Fitting a nanobody to a response regulator receiver protein

A surface that mixes charged side chains with nonpolar ones asks two things of a binder: to cover the nonpolar groups, and to supply partners for the charges it shields from water. The site on this target, a response regulator receiver protein from the Parcubacteria group, is such a surface, with glutamates, lysines and arginines lying among hydrophobic residues of its helices and strands.

Target sequence: MMKKILIVEDEQSLLKLLELNFKSSGYEVFKAINGEEAFAVAMREQPNLILLDILLPGESGINVLERLKKNEKTKAIPVVMLTNFNEPERIEQARKKGAVDYLVKSSNDPSTVLEKVKKYLEEE

Starting nanobody (VHH) sequence: EVQLLESGGGEVQPGGSLRLSCAASGFTFSEVIMSWYRQAPGKQREWVSVIYDPTNTNYAESVKGRFTISRDNAKNTLYLQMSSLRAEDTAVYYCVRLEISRRGYSTGVYYYWGQGTLVTVKP

Modelled complex:
Amino acid sequence: MMKKILIVEDEQSLLKLLELNFKSSGYEVFKAINGEEAFAVAMREQPNLILLDILLPGESGINVLERLKKNEKTKAIPVVMLTNFNEPERIEQARKKGAVDYLVKSSNDPSTVLEKVKKYLEEE
Amino acid sequence: EVQLLESGGGEVQPGGSLRLSCAASGFTFSEVIMSWYRQAPGKQREWVSVIYDPTNTNYAESVKGRFTISRDNAKNTLYLQMSSLRAEDTAVYYCVRLEISRRGYSTGVYYYWGQGTLVTVKP
């Protein structure tokens, strides 16, 4: 059964590159550009992993993470935060809110992101 | 064909209440994500509320505690109960269906929009 990943990112060029990398490795990819789309896809498609940008239009990615972890239908889905921020306080917030990992975009190109998160997709 | 028709708009005094309705047809209403958006004069459309299923709803901070989204699946109708209305709530309100698209190699969220109903809160 093909594993599903939800990528939540509002910058279209990066979103496309991430999509291409994950699709070429055999994953089904869903895309969202804001928090309400992210929650809609998470509820309906039940992805095996969510890549979630902290900086989103409107609702912050930290708040989206909190909503995902409080909802019975989505709280079990592993969430990896992906963002431009390298701030220890935001990393700690994400960890306390239930993210399983935190990756800074400037340090992790799309293929590196895929390599680092494969373990969350292959654990079943 | 998907059709969404809003009604219930009108003029109201500050602090007043209105109930918006949206009659839906052309799809299985009970299984879809429904939302309300609004557009004030000269402004961009903004999200107001969403109902993912009967037990999962969310609201923009500006309306939280004052607006309630609900649905009646037997009547294929979406509602927005609006109370404690303020001048800044003046807008055209749109009924919206969200669809997760799997067309071709691309997946994303597609929006079906109603025609809108005008709510005017007097100054």

All structures and effects on binding here are computed predictions, not measurements. Numbering is sequential along each chain and follows no antibody scheme. Target residues are always identified as such; all others are the binder's. Each step modifies the running best, initially the starting nanobody.

After Y52→R/N58→S/S106→A, the binder is predicted to hold the target far more loosely than the starting design does. In CDR2, Y52 lies against target F39 and A40 and hydrogen-bonds to the backbone of target E36, while S106 in CDR3 bonds to target K31. Arginine may suit that nonpolar patch poorly, and alanine lacks a hydroxyl, but the variant cannot be placed reliably.

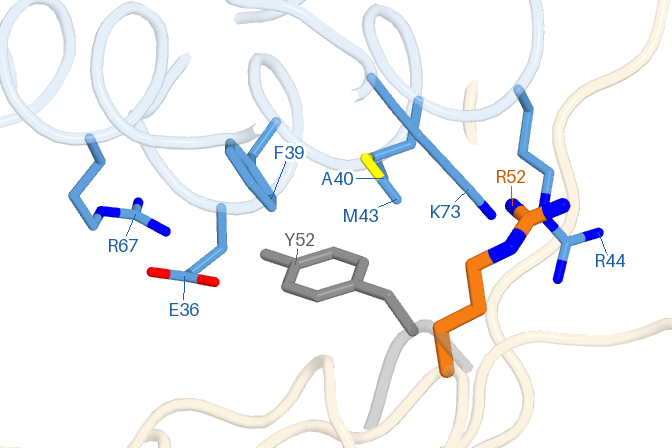
Y52→R overlaid on the earlier pose near target F39 and A40, with the old side chain gray, the new one orange and target residues blue. Dashes in these pictures mark polar contacts in a single prediction; a bond that most other predictions lack is treated as absent in the text.

If I33→D/Y52→E/I100→M were made, binding would probably be severely compromised. I33 in CDR1 covers target A40 and R44, and I100 in CDR3 covers target F30, V41 and R44. No dependable pose emerges; plausibly, burying carboxylates at 33 and 52 costs more than the nearby arginine can repay.

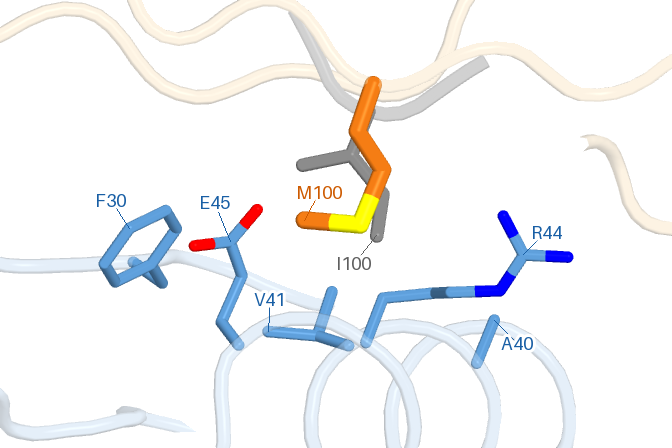
I100→M overlaid on the earlier pose beside target F30, V41 and R44.

Carrying V50→I/Y52→P/R102→N/S106→D, the binder is expected to attach less firmly. Proline touches target F39 and M43 but loses both hydrogen bonds made by Y52. N102 replaces salt bridges to target E28 and E45 with a hydrogen bond to the former, I50 only grazes the surface, and D106 loses target K31. New packing by N58 apparently cannot offset these losses.

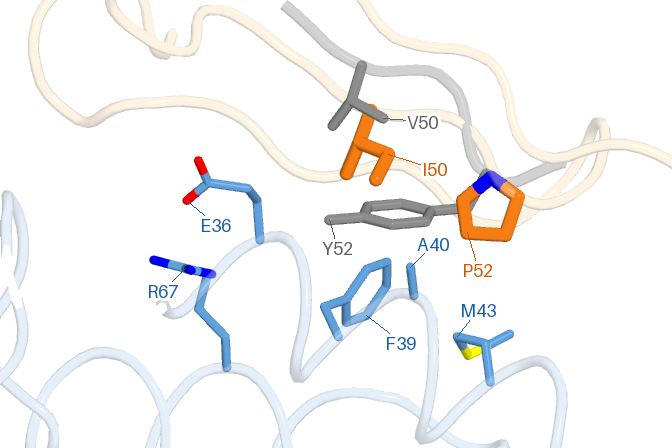
Y52→P/V50→I beside target E36, F39 and M43.

In the model, Y52→N/S106→F/G108→L appears to leave the binder much worse at binding. Asparagine is probably too small and polar to replace the ring over target F39 and A40, and two bulky side chains arrive near target K31. Without a trustworthy pose, neither explanation can be checked.

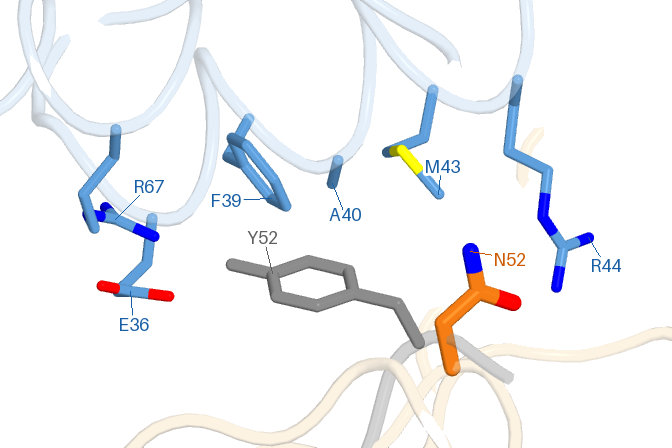
Y52→N overlaid on the earlier pose near target E36, F39 and A40.

After R102→Q/V109→N/Y111→H, the predicted hold is far looser than that of the running best. Neutral glutamine cannot keep the salt bridges to target E28 and E45, and V109 and Y111, both resting on target E37, are replaced together. The new contacts remain undetermined.

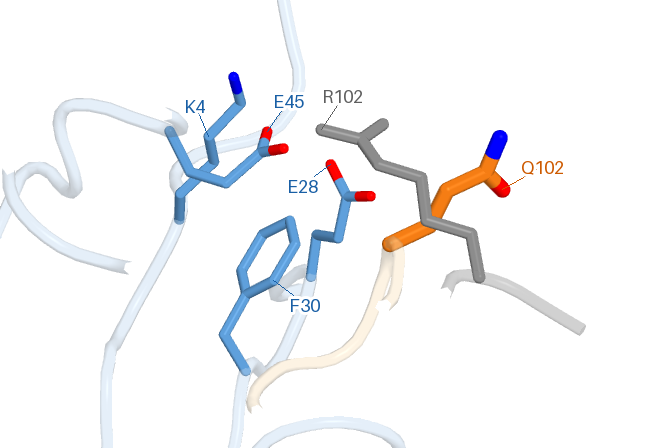
R102→Q overlaid on the earlier pose among target E28, F30 and E45.

If N58→M/Y105→N/S106→N were made, binding would probably suffer greatly. Beforehand, N58 only brushes target R67, the Y105 backbone bonds to target K23, and S106 bonds to target K31. A disturbed CDR3 loop is possible, but the model finds no convincing arrangement to show it.

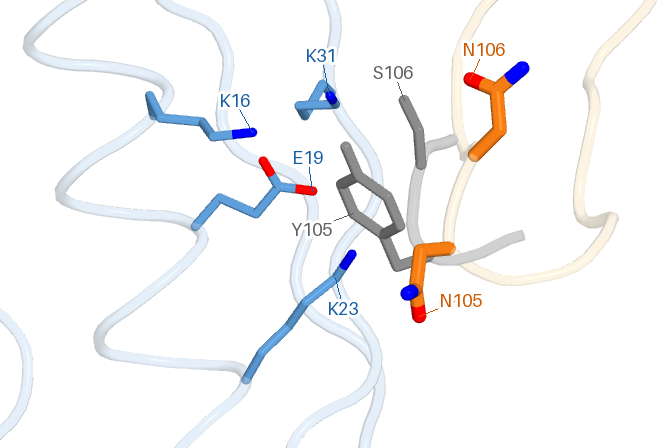
Y105→N/S106→N with target E19, K23 and K31.

Carrying V32→A/Y111→R, the binder is expected to attach more firmly, and it becomes the running best. Y111 offers target E37 a hydrogen bond, whereas R111 keeps the packing there and forms salt bridges with both target E36 and E37. Framework Y37 now meets target E36 and Y52 reaches target M43, although D53 loses its bridge to target K73. Position 32 stays marginal, so the cation beside two carboxylates is the likelier cause, though it is not tested alone.

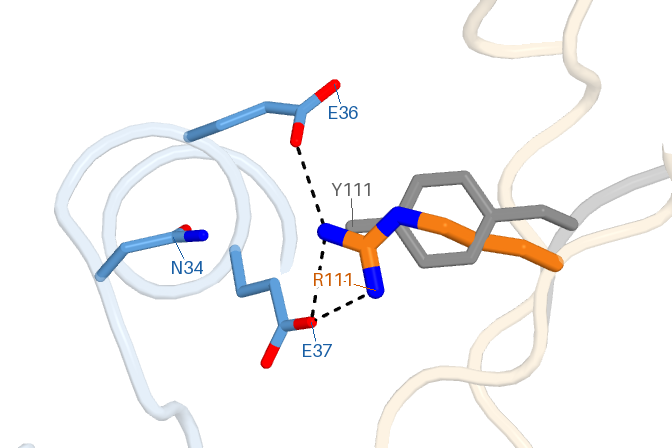
Y111→R beside target N34, E36 and E37.

In the model, E31→D/Y105→R/T107→S/G108→T appears to leave the binder better at binding, and all four changes are kept. Y105 has no lasting contact in the running best, but R105 lies against target M2 and K23, hydrogen-bonds to the backbone of target K23 and Y27, and pairs its own backbone with target V29. S107 also pairs with target V29, while positions 31 and 108 behave as before. The gain may come from fastening CDR3 along this strand, helped by arginine's reach and several hydrogen-bond donors.

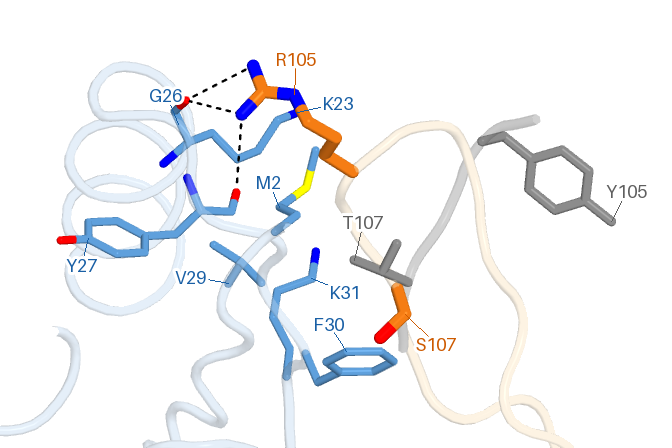
Y105→R/T107→S near target M2, K23, Y27 and V29, with the old binder overlaid on the new pose.

After D53→T/Y110→R/R111→K, the binder is predicted to hold on about as tightly as the running best, which stays in place. Lysine preserves the bridges to target E36 and E37, suggesting that either cation can serve when it reaches both. Neither T53 nor R110 engages the target consistently.

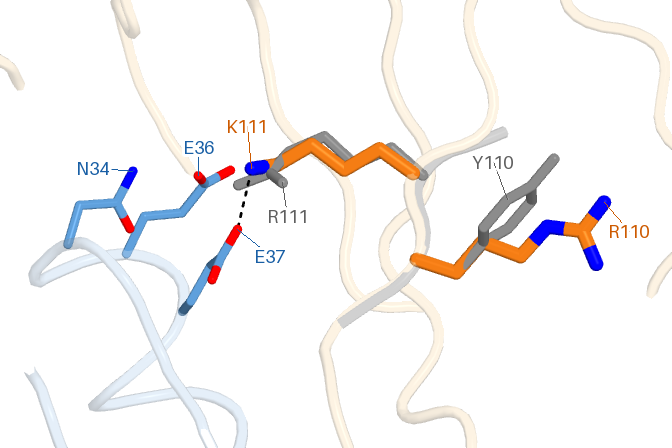
R111→K/Y110→R with target N34, E36 and E37.

If V50→E/Y52→N/I100→A/R102→N were made, binding would probably be badly weakened. The complex is no longer reliably modelled, but the chemistry looks unfavorable: an acid replaces the valine against target E36, the nonpolar cover at 52 and 100 shrinks, and target E45 loses its cationic partner.

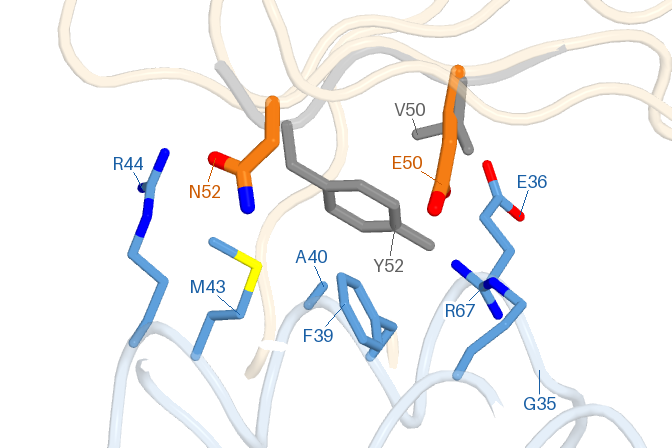
Y52→N/V50→E overlaid on the earlier pose near target E36, F39 and M43.

Carrying I33→Q/R102→N/V109→R, the binder is expected to attach far less firmly, with no settled pose. Replacing the valine on target E37 with arginine looks complementary, yet R111 already serves that glutamate. Any benefit may be outweighed by crowding, by a polar group over target A40, or by the missing charge at 102.

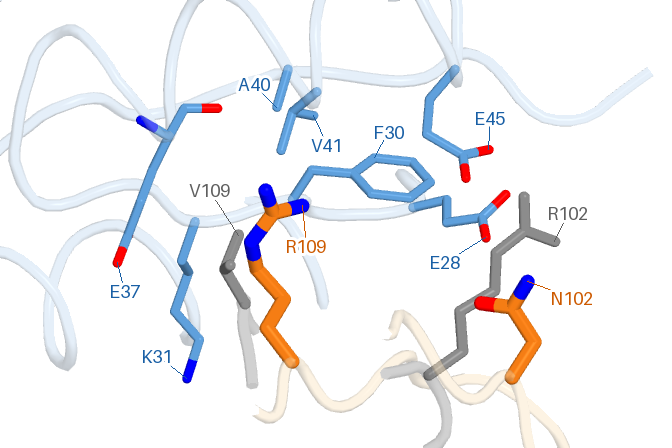
V109→R/R102→N overlaid on the earlier pose with target E28, E37 and E45.

In the model, I33→W/D53→L/S107→Y appears to make binding much worse. I33 fits against target A40 and R44, and S107 sits close on target V29 and F30. Large rings could force these surfaces apart, although the variant's placement is too uncertain to tell.

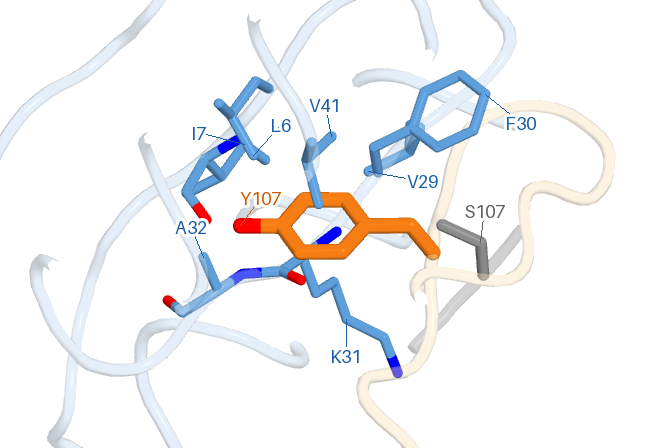
S107→Y overlaid on the earlier pose against target V29, F30 and K31.

After Y52→V/R105→V/R111→Q, the computed hold is far looser than that of the running best. Both valines retain packing, but V52 loses the hydrogen bond to the backbone of target E36, and V105 loses those to target K23 and Y27. Q111 hydrogen-bonds to target E37 without either salt bridge. Nonpolar contact seems insufficient to replace these polar links.

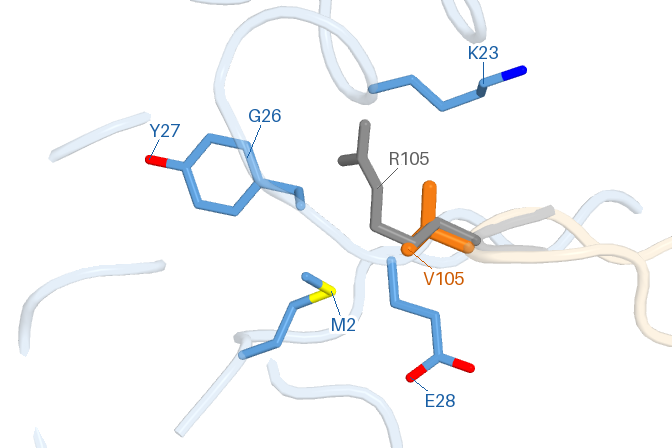
R105→V beside target M2, K23, Y27 and E28.

If I100→V/S101→V/R111→Y were made, binding would probably be heavily compromised. The shorter V100 gives up target F30 and E45, and restoring Y111 exchanges the salt bridges for hydrogen bonds to target N34 and E37. D31 and I33 also lose target R44. Any of these losses could matter, while position 101 has no stable contact in either form.

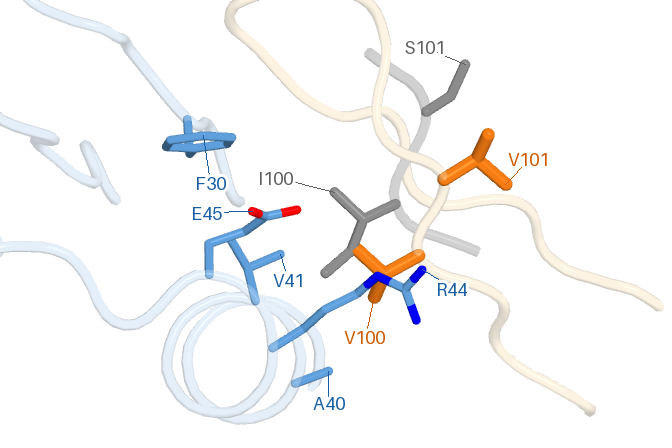
I100→V/S101→V with target F30, V41, R44 and E45.

Carrying S101→V/R103→E/Y110→E, the binder is expected to attach more firmly, and it takes over as the running best. None of these CDR3 positions contacts the target steadily before or after. S107 gains backbone pairing with target K31, which hints at an indirect effect on the loop, but the contacts do not otherwise explain the result.

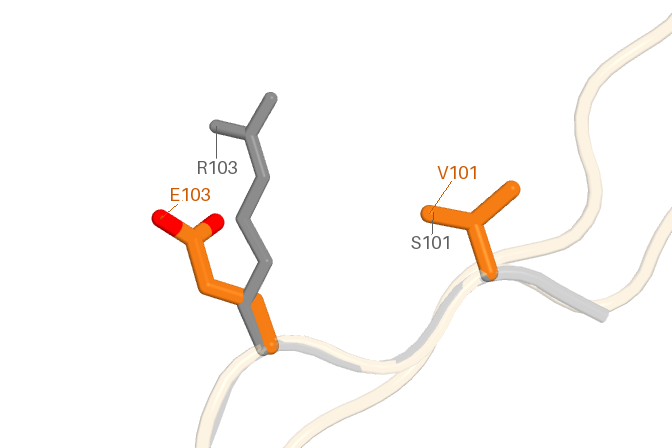
S101→V/R103→E, with no target residue near enough to draw.

In the model, N56→I/R102→N/R105→W/S107→Y appears to leave a far poorer binder, with no credible pose. The changes remove the amide bonded to target N71, the charge bridging target E28 and E45, and the arginine reaching the backbone of target K23 and Y27. Tyrosine may again be too large at 107.

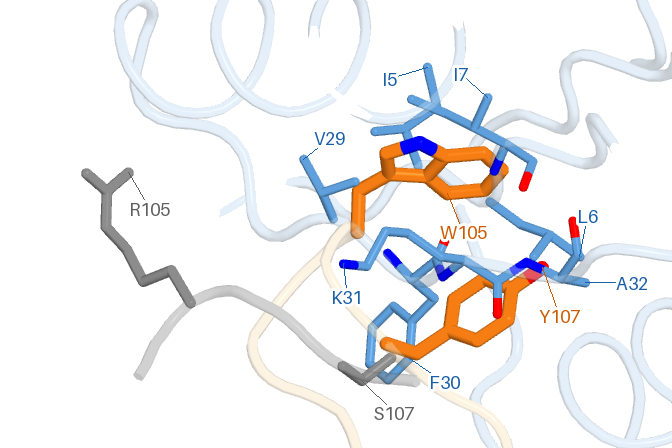
R105→W/S107→Y overlaid on the earlier pose along target V29, F30 and K31.

After P54→N/T55→G/R111→K, the binder is predicted to hold on much more loosely. Here lysine bridges only target E37, whereas earlier it also reaches target E36. P54 and T55 have no regular target partners, yet in the variant Y52 loses target M43 and N56 loses target N71, while D53 gains a bridge to target R44. A more flexible CDR2 may therefore share responsibility with the lysine.

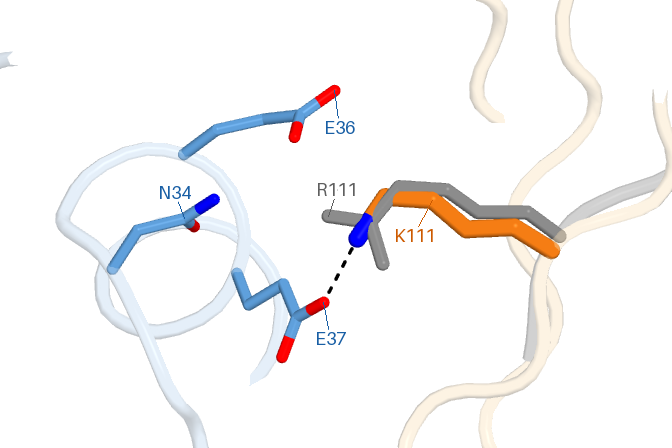
R111→K beside target N34, E36 and E37.

If V50→A/S106→T were made, binding would probably be compromised. T106 keeps the hydrogen bond that S106 now makes to target E19 and adds one to the backbone of target V29. However, A50 falls short of target E36, and Y52 loses target M43. The lost packing plausibly outweighs the added bond.

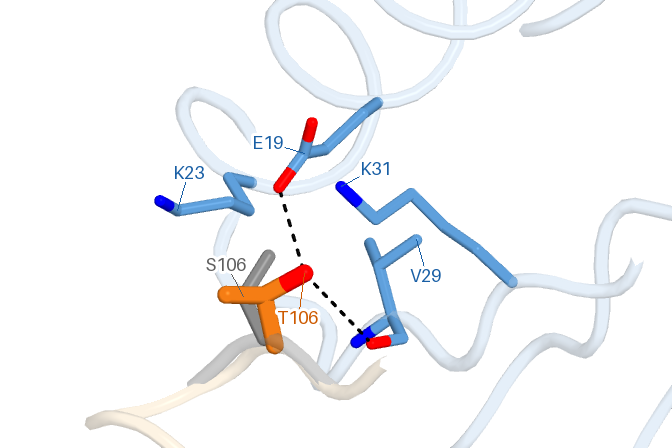
S106→T with target E19, K23, V29 and K31.

The overall best design carries E31→D/V32→A/S101→V/R103→E/Y105→R/T107→S/G108→T/Y110→E/Y111→R. It is predicted to bind far better than the starting nanobody, and its interface is modelled with confidence.

Final sequence: EVQLLESGGGEVQPGGSLRLSCAASGFTFSDAIMSWYRQAPGKQREWVSVIYDPTNTNYAESVKGRFTISRDNAKNTLYLQMSSLRAEDTAVYYCVRLEIVREGRSSTVERYWGQGTLVTVKP

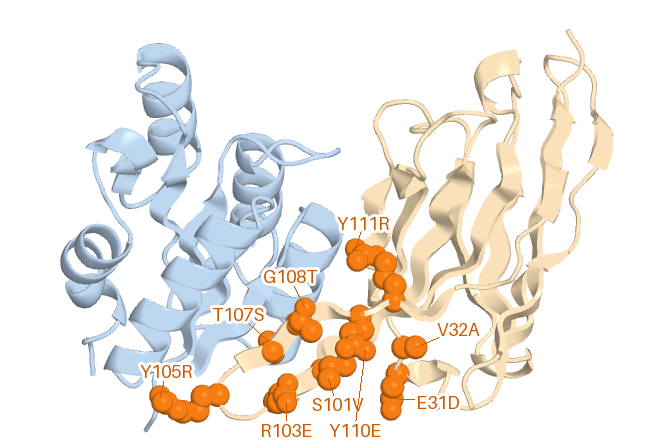
The whole final complex, with the target pale blue, the binder pale orange and side chains that differ from the start as orange spheres.

The predictions favor a closely fitted nonpolar center: I33 and I100 over target F30, A40, V41 and R44, V50 against target E36, and Y52 covering target F39, A40 and M43 while hydrogen-bonding to the target backbone. Around it, they favor long cations that reach paired glutamates, R111 for target E36 and E37 and R102 for target E28 and E45. Along the target strand from V29 to K31, they favor backbone pairing by CDR3, with arginine at 105 and a small residue at 107.

Because the changes come in groups, preferences at single positions remain inferences. With that caution, the predictions argue against replacing Y52, neutralizing 102 or 111, shortening 50 or 100, making 33 polar, putting large rings at 33 or 107, or loosening CDR2 at 54 and 55.